# Mutating a nanobody against a GCN5-like acetyltransferase

The target is a GCN5-like protein N-acetyltransferase from Comamonadaceae.

Target sequence: MSETTLCTPFQLLCASEPAHYDSFKNLLQEYAERDLADPKQSSIWRDMAQLPGRYAPPHGQVLLAYRDGELAGCGAFVASLTPSLAEIKRIYIRPNFRRQGLARVLTLALAEQARQNAFQTAGICTWAHNTAALALYQQLGFVPIESFREPDKAHLIFLGLPLAQADAT

Starting nanobody, numbered sequentially along the chain: DVQLVESGGGVVQPGGSLRLSCVASGYTGSVWWMGWYRQAPGKEREKVAHITIRDFTTYADSAKGRFTISRDESKNTVYLQMNSLRPEDTAAYYCRALLAKTKEKYWGQGTLVTVSS

Predicted structure:
């Protein structure tokens, strides 16, 4: 009789304690170090120094992803300058967990958390040349929209997902 | 060359109506979104109305209930129906679009709307 291998789904945790934000900070530092050619170090480093800051409920939310007790990745949303729009950002997936659908899982879970926190739109942005991300977000139902934050750089594409507000069913 | 050409601006009395049109040409593929912006003298440019390829619309608070954005896919045209116009609606009105193929954003040259008694 062959053994049936149980495929453990990713387990998501909403950050609510200092240890959770420490884990988020460690993942962000891992991302920043992996992307050595990033000329924009100042925004991620400032966010890390101020955690939980804008990432705390109810106007923000951090999700940590685990599989078999191992930290696999993270993502977050923050309130944007556009009223009722939550910006999804800081999605990072550790190398051993890539191409297993975690980006999709995190993006959808963050959108649902934003809906539960009364946001009307989940927003996300990426560079125009990041065709894989553009395809993923559009497959998830995101539609290209006008910029929801400054600066509106020429090659930055903004996308939005309408969130159902009065879903009683 | 990509061009956005606005029309329909002019002088109108308070309470009147105007319909702006913007025709996008000189490209291939779809338009991901189009929108209307305005800039009054001495003020920063502001969004007025926006419509996406899936017909999601948004409006500035100053436009809600008075202005309606719409599009005609067959003509690559976006419209702004402006009703109950007020003197504070006086501005240069600009069309903007994001094109799917180029993934670039384009501006029209603008059309002037004057609301005066």
């Amino acid at each position: 009789m062959s053994e049936t291998t149980l495929c453990t789904p990713f387990q998501l945790l909403c950050a609510s304690e200092p240890a959770h934000y420490d884990s988020f900070k460690n993942l962000l530092q891992e991302y920043a170090e992996r992307d050595l050619a990033d000329p924009k170090q100042s925004s991620i480093w400032r966010d890390m120094a101020q955690l939980p800051g804008r990432y705390a409920p109810p106007h923000g939310q951090v999700l940590l992803a685990y599989r078999d007790g191992e930290l696999a990745g993270c993502g977050a949303f923050v309130a944007s300058l556009t009223p009722s729009l939550a910006e999804i950002k800081r999605i990072y997936i550790r190398p051993n967990f890539r191409r297993q659908g975690l980006a999709r899982v995190l993006t959808l879970a963050l959108a649902e958390q934003a809906r539960q926190n009364a946001f009307q739109t989940a927003g996300i942005c990426t560079w125009a040349h990041n065709t894989a991300a553009l395809a993923l977000y559009q497959q998830l139902g995101f539609v290209p929209i006008e910029s929801f934050r400054e600066p509106d750089k020429a090659h930055l594409i903004f996308l939005g997902l309408p969130l159902a507000q009065a879903d009683a069913t | 060359d990509v061009q956005l050409v606005e029309s329909g601006g002019g002088v109108v009395q308070p309470g009147g109506s105007l319909r702006l049109s913007c025709v996008a040409s000189g490209y291939t593929g779809s338009v991901w979104w189009m929108g209307w912006y305005r800039q009054a003298p001495g003020k920063e440019r502001e969004k007025v109305a926006h419509i996406t390829i899936r017909d999601f619309t948004t409006y500035a608070d100053s436009a809600k209930g008075r202005f309606t954005i719409s599009r005609d896919e067959s003509k690559n045209t976006v419209y702004l129906q402006m009703n109950s116009l007020r003197p504070e609606d006086t501005a240069a009105y600009y069309c903007r679009a994001l094109l799917a193929k180029t993934k670039e954003k384009y501006w029209g040259q603008g059309t002037l709307v004057t609301v005066s008694s």

Every structure and binding outcome here is computed, not measured.

## R54D+K105R

In the binder's CDR2 loop, R54 rests against target V143. In CDR3, K105 forms a salt bridge with target D152 and a hydrogen bond to the backbone of target L156. What verdict describes the predicted effect of R54D+K105R on binding?

Decline. D54 still touches V143 and R105 keeps the hydrogen bond, but the salt bridge disappears. That loss is a plausible cause, though neither mutation is tested alone.

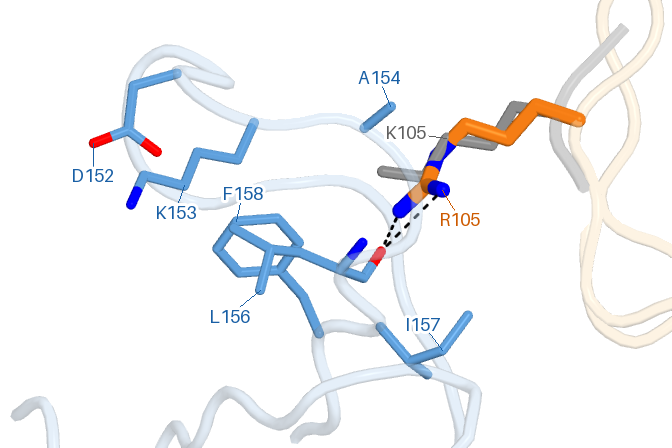
K105R near target D152 and L156, with the old side chain gray, the new one orange and target residues blue. Dashes in these pictures mark polar contacts in a single prediction; the text follows the consensus of the predictions, so the two can differ.

## T52Y+K103I+K105R

Binder T52 touches target V143, K103 lies against target A128 and L134, and K105 pairs with target D152. How does this variant stack up against the starting design?

Far behind it, in the prediction. No reliable binding position emerges, so contacts cannot tell us which mutation is responsible.

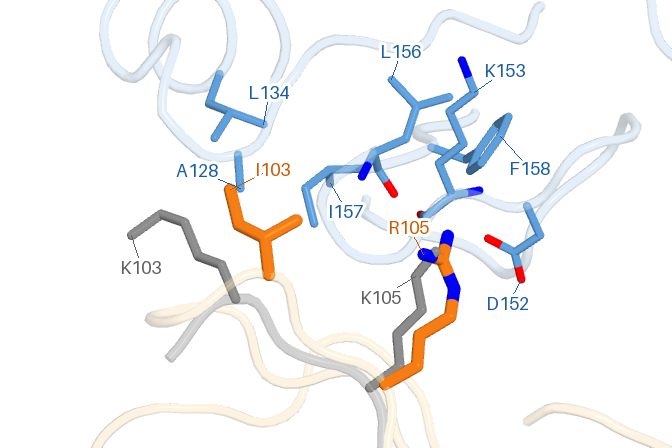
K103I and K105R near target A128, L134 and D152, overlaid on the earlier pose.

## W33Y+R54E

W33, in CDR1, covers target P144, I145 and E146 and hydrogen-bonds to the I145 backbone, while R54 meets target V143. Would the nanobody bind better or worse after W33Y+R54E?

Much worse, as modelled, and its placement becomes uncertain. Tyrosine may be too small to replace tryptophan across this loop, although R54E could also contribute.

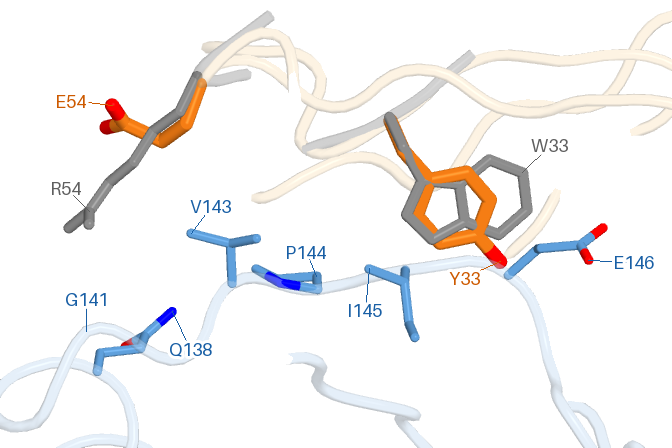
W33Y and R54E beside target V143 through E146.

## T52P+F56P+R96Y

Binder T52 and F56 share target V143, F56 also reaches target P162, and R96 in CDR3 forms a salt bridge with target D152. Is replacing all three harmful or helpful?

Very harmful, the prediction suggests, with no dependable complex. Two prolines could distort CDR2, and tyrosine lacks the charge for a salt bridge.

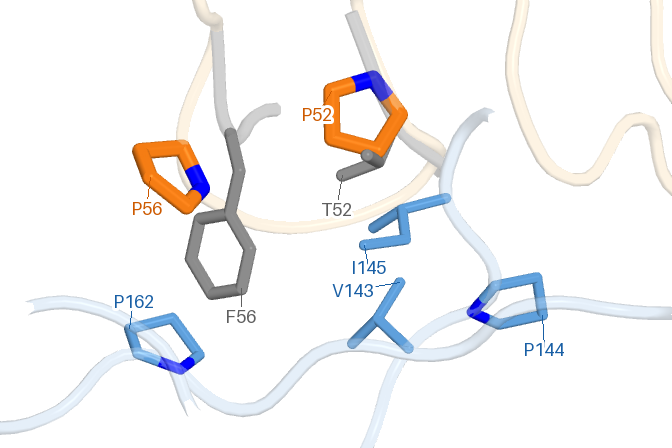
T52P and F56P near target V143 and P162, overlaid on the earlier pose.

## H50M+F56L+K103D

Binder H50 sits against target I145 and E146, F56 against V143 and P162, and K103 against A128 and L134. How does this variant compare with the starting design?

It is predicted to underperform badly, and its binding position is unresolved. A short, charged aspartate beside the nonpolar A128 and L134 is one possible problem among three.

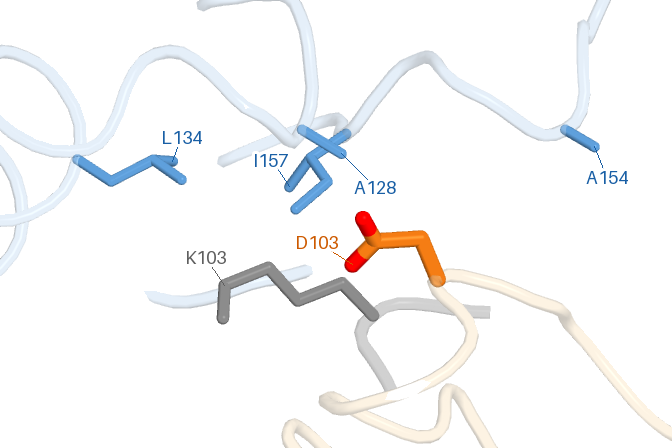
K103D near target A128, L134 and I157.

## L98Y

L98, in CDR3, touches I157 on a target strand. How would you characterise binding with tyrosine here?

Severely impaired, by computation. The nanobody has no clear placement, perhaps because a larger ring with a polar tip fits poorly where leucine meets isoleucine.

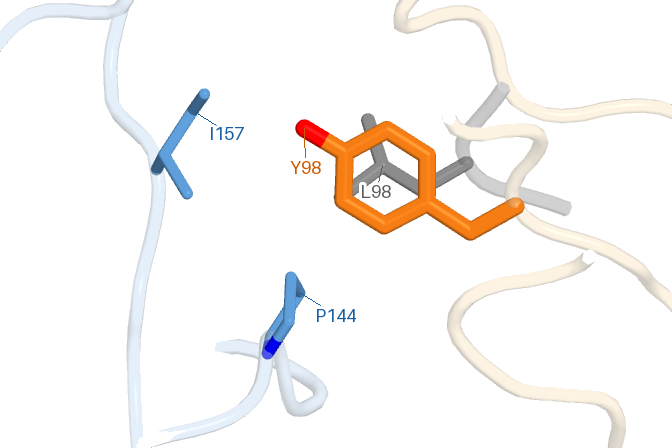
L98Y near target P144 and I157.

## R54Y

Binder R54 leans on target V143. Which word sums up the expected effect of a tyrosine in its place?

Decline, and a large one. Tyrosine can usually pack against valine, but there is no trustworthy complex to explain the result.

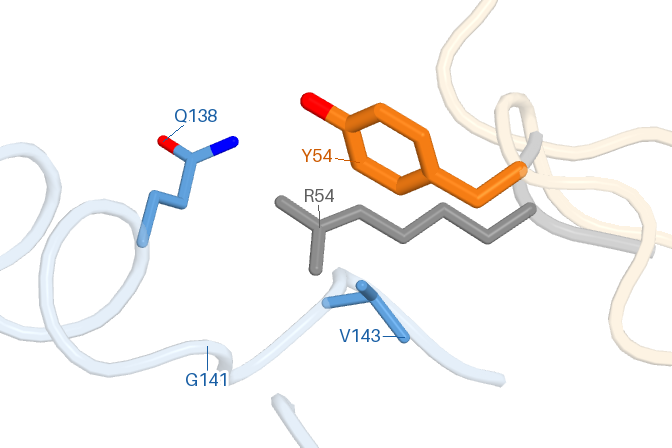
R54Y near target Q138, G141 and V143.

## T52D+F56R+K103I

Binder T52 contacts target V143, F56 spans target V143 and P162, and K103 meets target A128 and L134. Where does this variant stand against the starting design?

Ahead of it in predicted binding, so all three mutations carry forward. D52 retains V143, R56 touches only P162, and I103 adds target I157 to A128 and L134. Isoleucine plausibly suits this nonpolar patch, but it cannot take sole credit, and it also appears in the unfavorable T52Y+K103I+K105R.

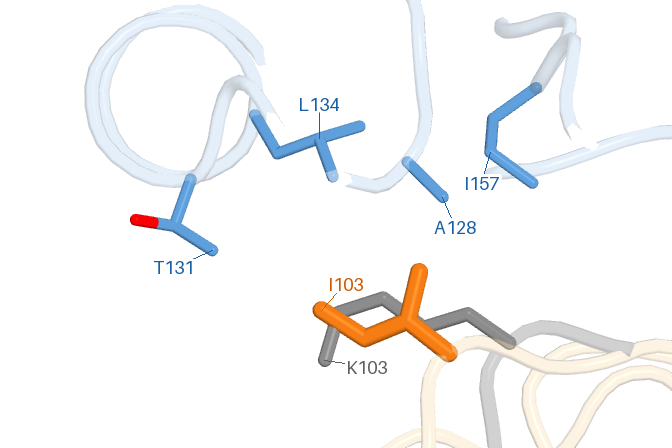
K103I among target A128, T131, L134 and I157.

## D52S+I103F

Binder D52 now touches target V143, and I103 nestles against target A128, L134 and I157. Would binding be better or worse after D52S+I103F?

Far worse, according to the prediction, which finds no convincing arrangement. Phenylalanine may be too bulky for the patch, though losing the aspartate could matter too.

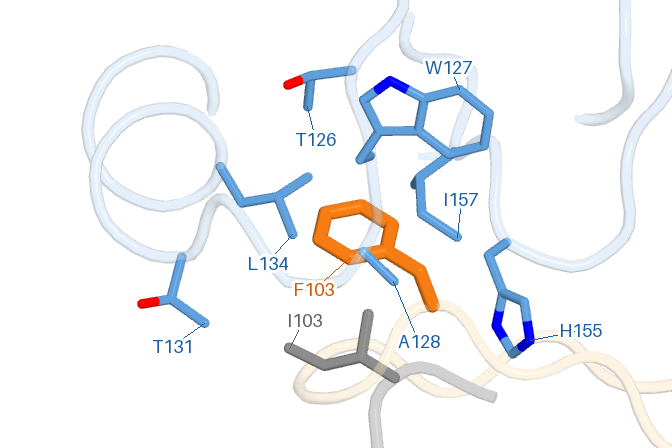
I103F near target A128, L134 and I157, overlaid on the earlier pose.

## I53Y+R96W

Binder I53 only grazes target V143, while R96 pairs with target D152. Do aromatic residues at these positions harm or help?

They are predicted to harm greatly, leaving the complex ill-defined. Both variants that replace R96 fare badly, which suggests its salt bridge matters, though neither isolates it.

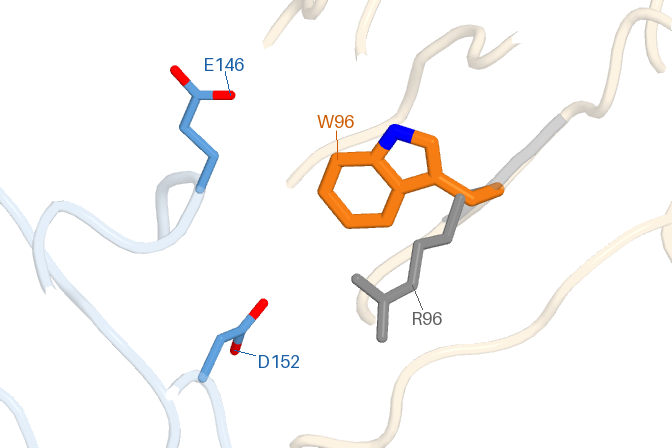
R96W near target E146 and D152, overlaid on the earlier pose.

## M34W

M34, in CDR1, has no consistent contact with the target. How does M34W compare with the best design so far?

It is expected to outperform that design, and it is kept. W34 makes no lasting contact either, so contacts do not explain the gain. It might support the neighboring W33 from within the nanobody.

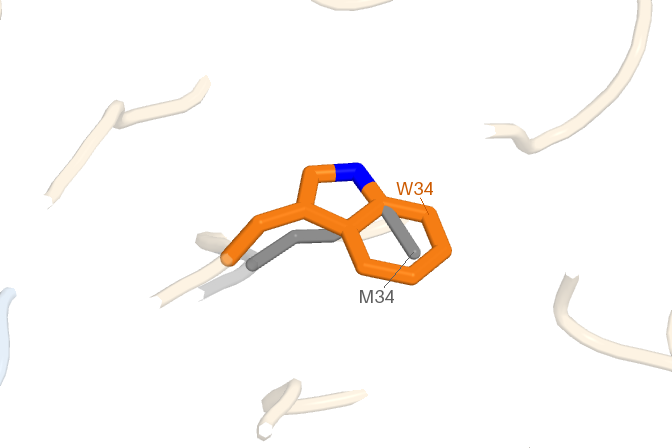
M34W, with no target residue close enough to draw.

## D52N+I53N+D55G

In CDR2, D52 rests on target V143, I53 brushes it, and D55 has no regular target partner. What happens to binding when all three change?

It is greatly impaired in the model. N52 keeps V143, and N53 skims target V143 and P144. Elsewhere, binder Y37 loses its hydrogen bond to target E146 and R56 leaves target P162, so an altered CDR2 may shift how the nanobody sits.

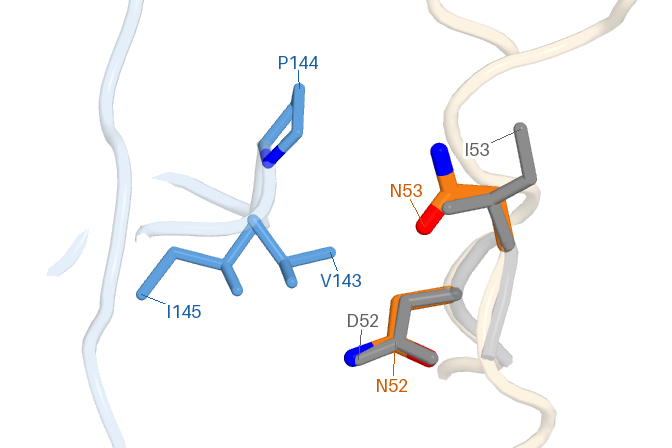
D52N and I53N beside target V143, P144 and I145.

## D55G+E104K

Neither D55 in CDR2 nor E104 in CDR3 steadily touches the target. What is the predicted effect of D55G+E104K?

Improvement, and both mutations carry forward. Neither new residue gains a steady contact, and binder W32 loses one with target Q138, so contacts offer no explanation. A more positive binder might suit a site containing the acidic E146 and D152.

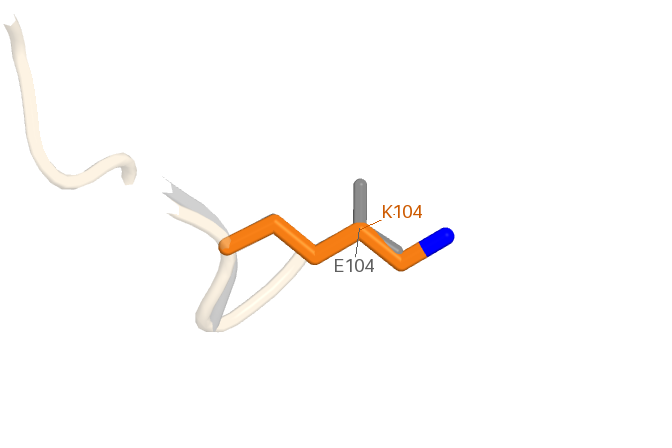
E104K, with no target residue close enough to draw.

## R56L+I103L+K105R

Binder R56 touches target P162, and I103 covers target A128, L134 and I157. K105 pairs with target D152 and bonds to the target backbone at K153 and L156. How does this variant measure up to the best design so far?

It falls far behind in predicted binding, with no settled position on the target. Every variant containing K105R has fared worse, which casts suspicion on it, but it never appears alone.

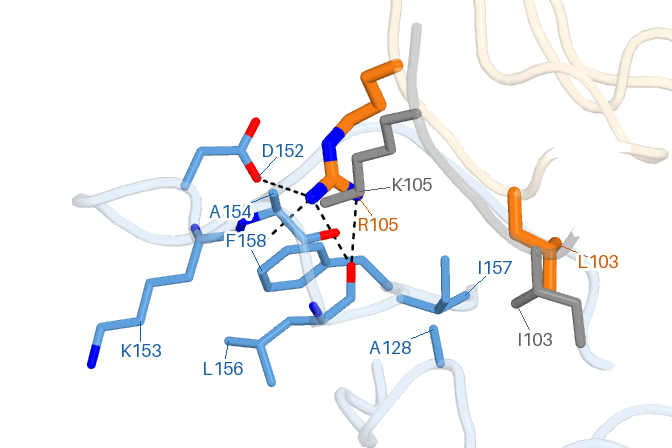
K105R and I103L near target A128, D152 and I157.

## R54Y in the updated design

Binder R54 still lies against target V143, now with D52, G55 and R56 as its loop neighbors. Would tyrosine bind better or worse in this setting?

Much worse again, as computed. Y54 keeps V143 and K105 gains a contact with target A154, but D52 loses V143 and R56 loses target P162. The ring may pull its CDR2 neighbors out of position.

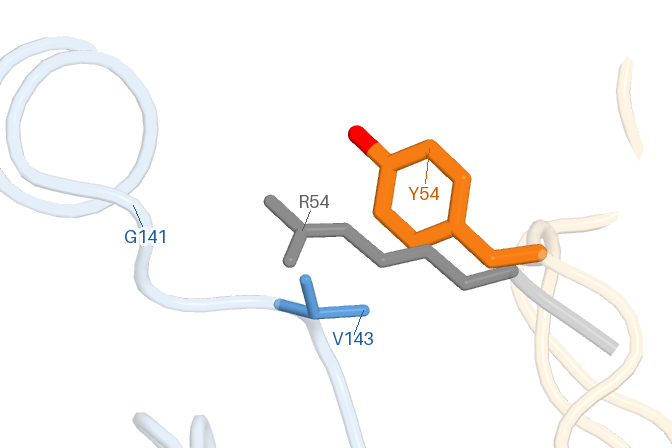
R54Y beside target G141 and V143.

## I103P

Binder I103 bridges target A128, L134 and I157. Is proline here harmful or helpful?

Harmful, in the prediction. P103 keeps only A128, and R56 loses target P162. Binder W32 regains target Q138, K104 meets target H155, and K105 forms a backbone hydrogen bond with target A154. These additions apparently do not repay the lost nonpolar packing.

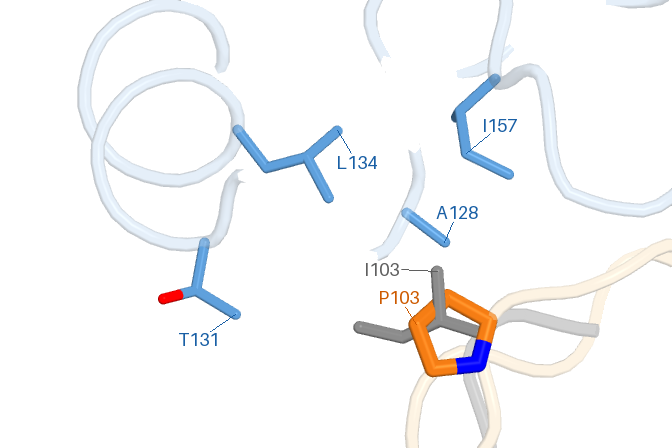
I103P near target A128, L134 and I157.

## What the predictions favor

The best design overall carries M34W+T52D+D55G+F56R+K103I+E104K. It is predicted to bind far better than the start, with a confidently modelled interface.

Final sequence: DVQLVESGGGVVQPGGSLRLSCVASGYTGSVWWWGWYRQAPGKEREKVAHIDIRGRTTYADSAKGRFTISRDESKNTVYLQMNSLRPEDTAAYYCRALLAKTIKKYWGQGTLVTVSS

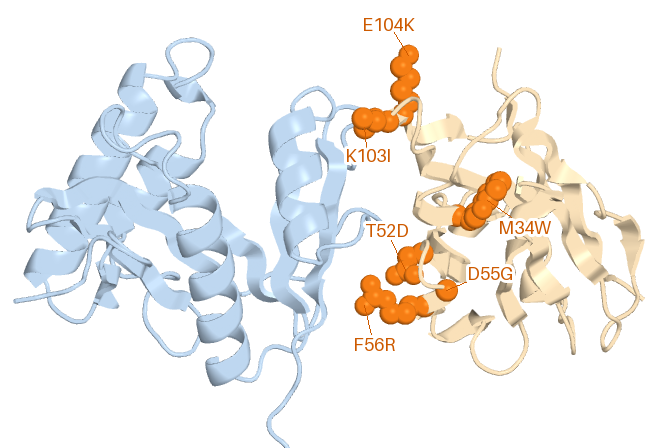
The final complex, with the target pale blue, the binder pale orange and side chains that differ from the start as orange spheres.

Along the target's V143 to E146 loop, the predictions favor broad aromatic packing from binder W32 and W33, with Y37, K47 and H50 supplying polar partners for E146. Binder D52 and R54 lie against V143, and R56 reaches target P162. Target D152 appears to want positive partners, R96 and K105, with the lysine also bonding to nearby target backbone. The nonpolar patch of target A128, L134 and I157 seems best served by medium, branched side chains, L98 and I103. Away from direct contact, W34 and the G55 and K104 pair are favored for less certain reasons.

The clearest things to avoid are tyrosine at binder positions 54 and 98 and proline at 103, each tested alone. With less certainty, the predictions also discourage replacing W33, R96 or K105, or putting prolines in CDR2.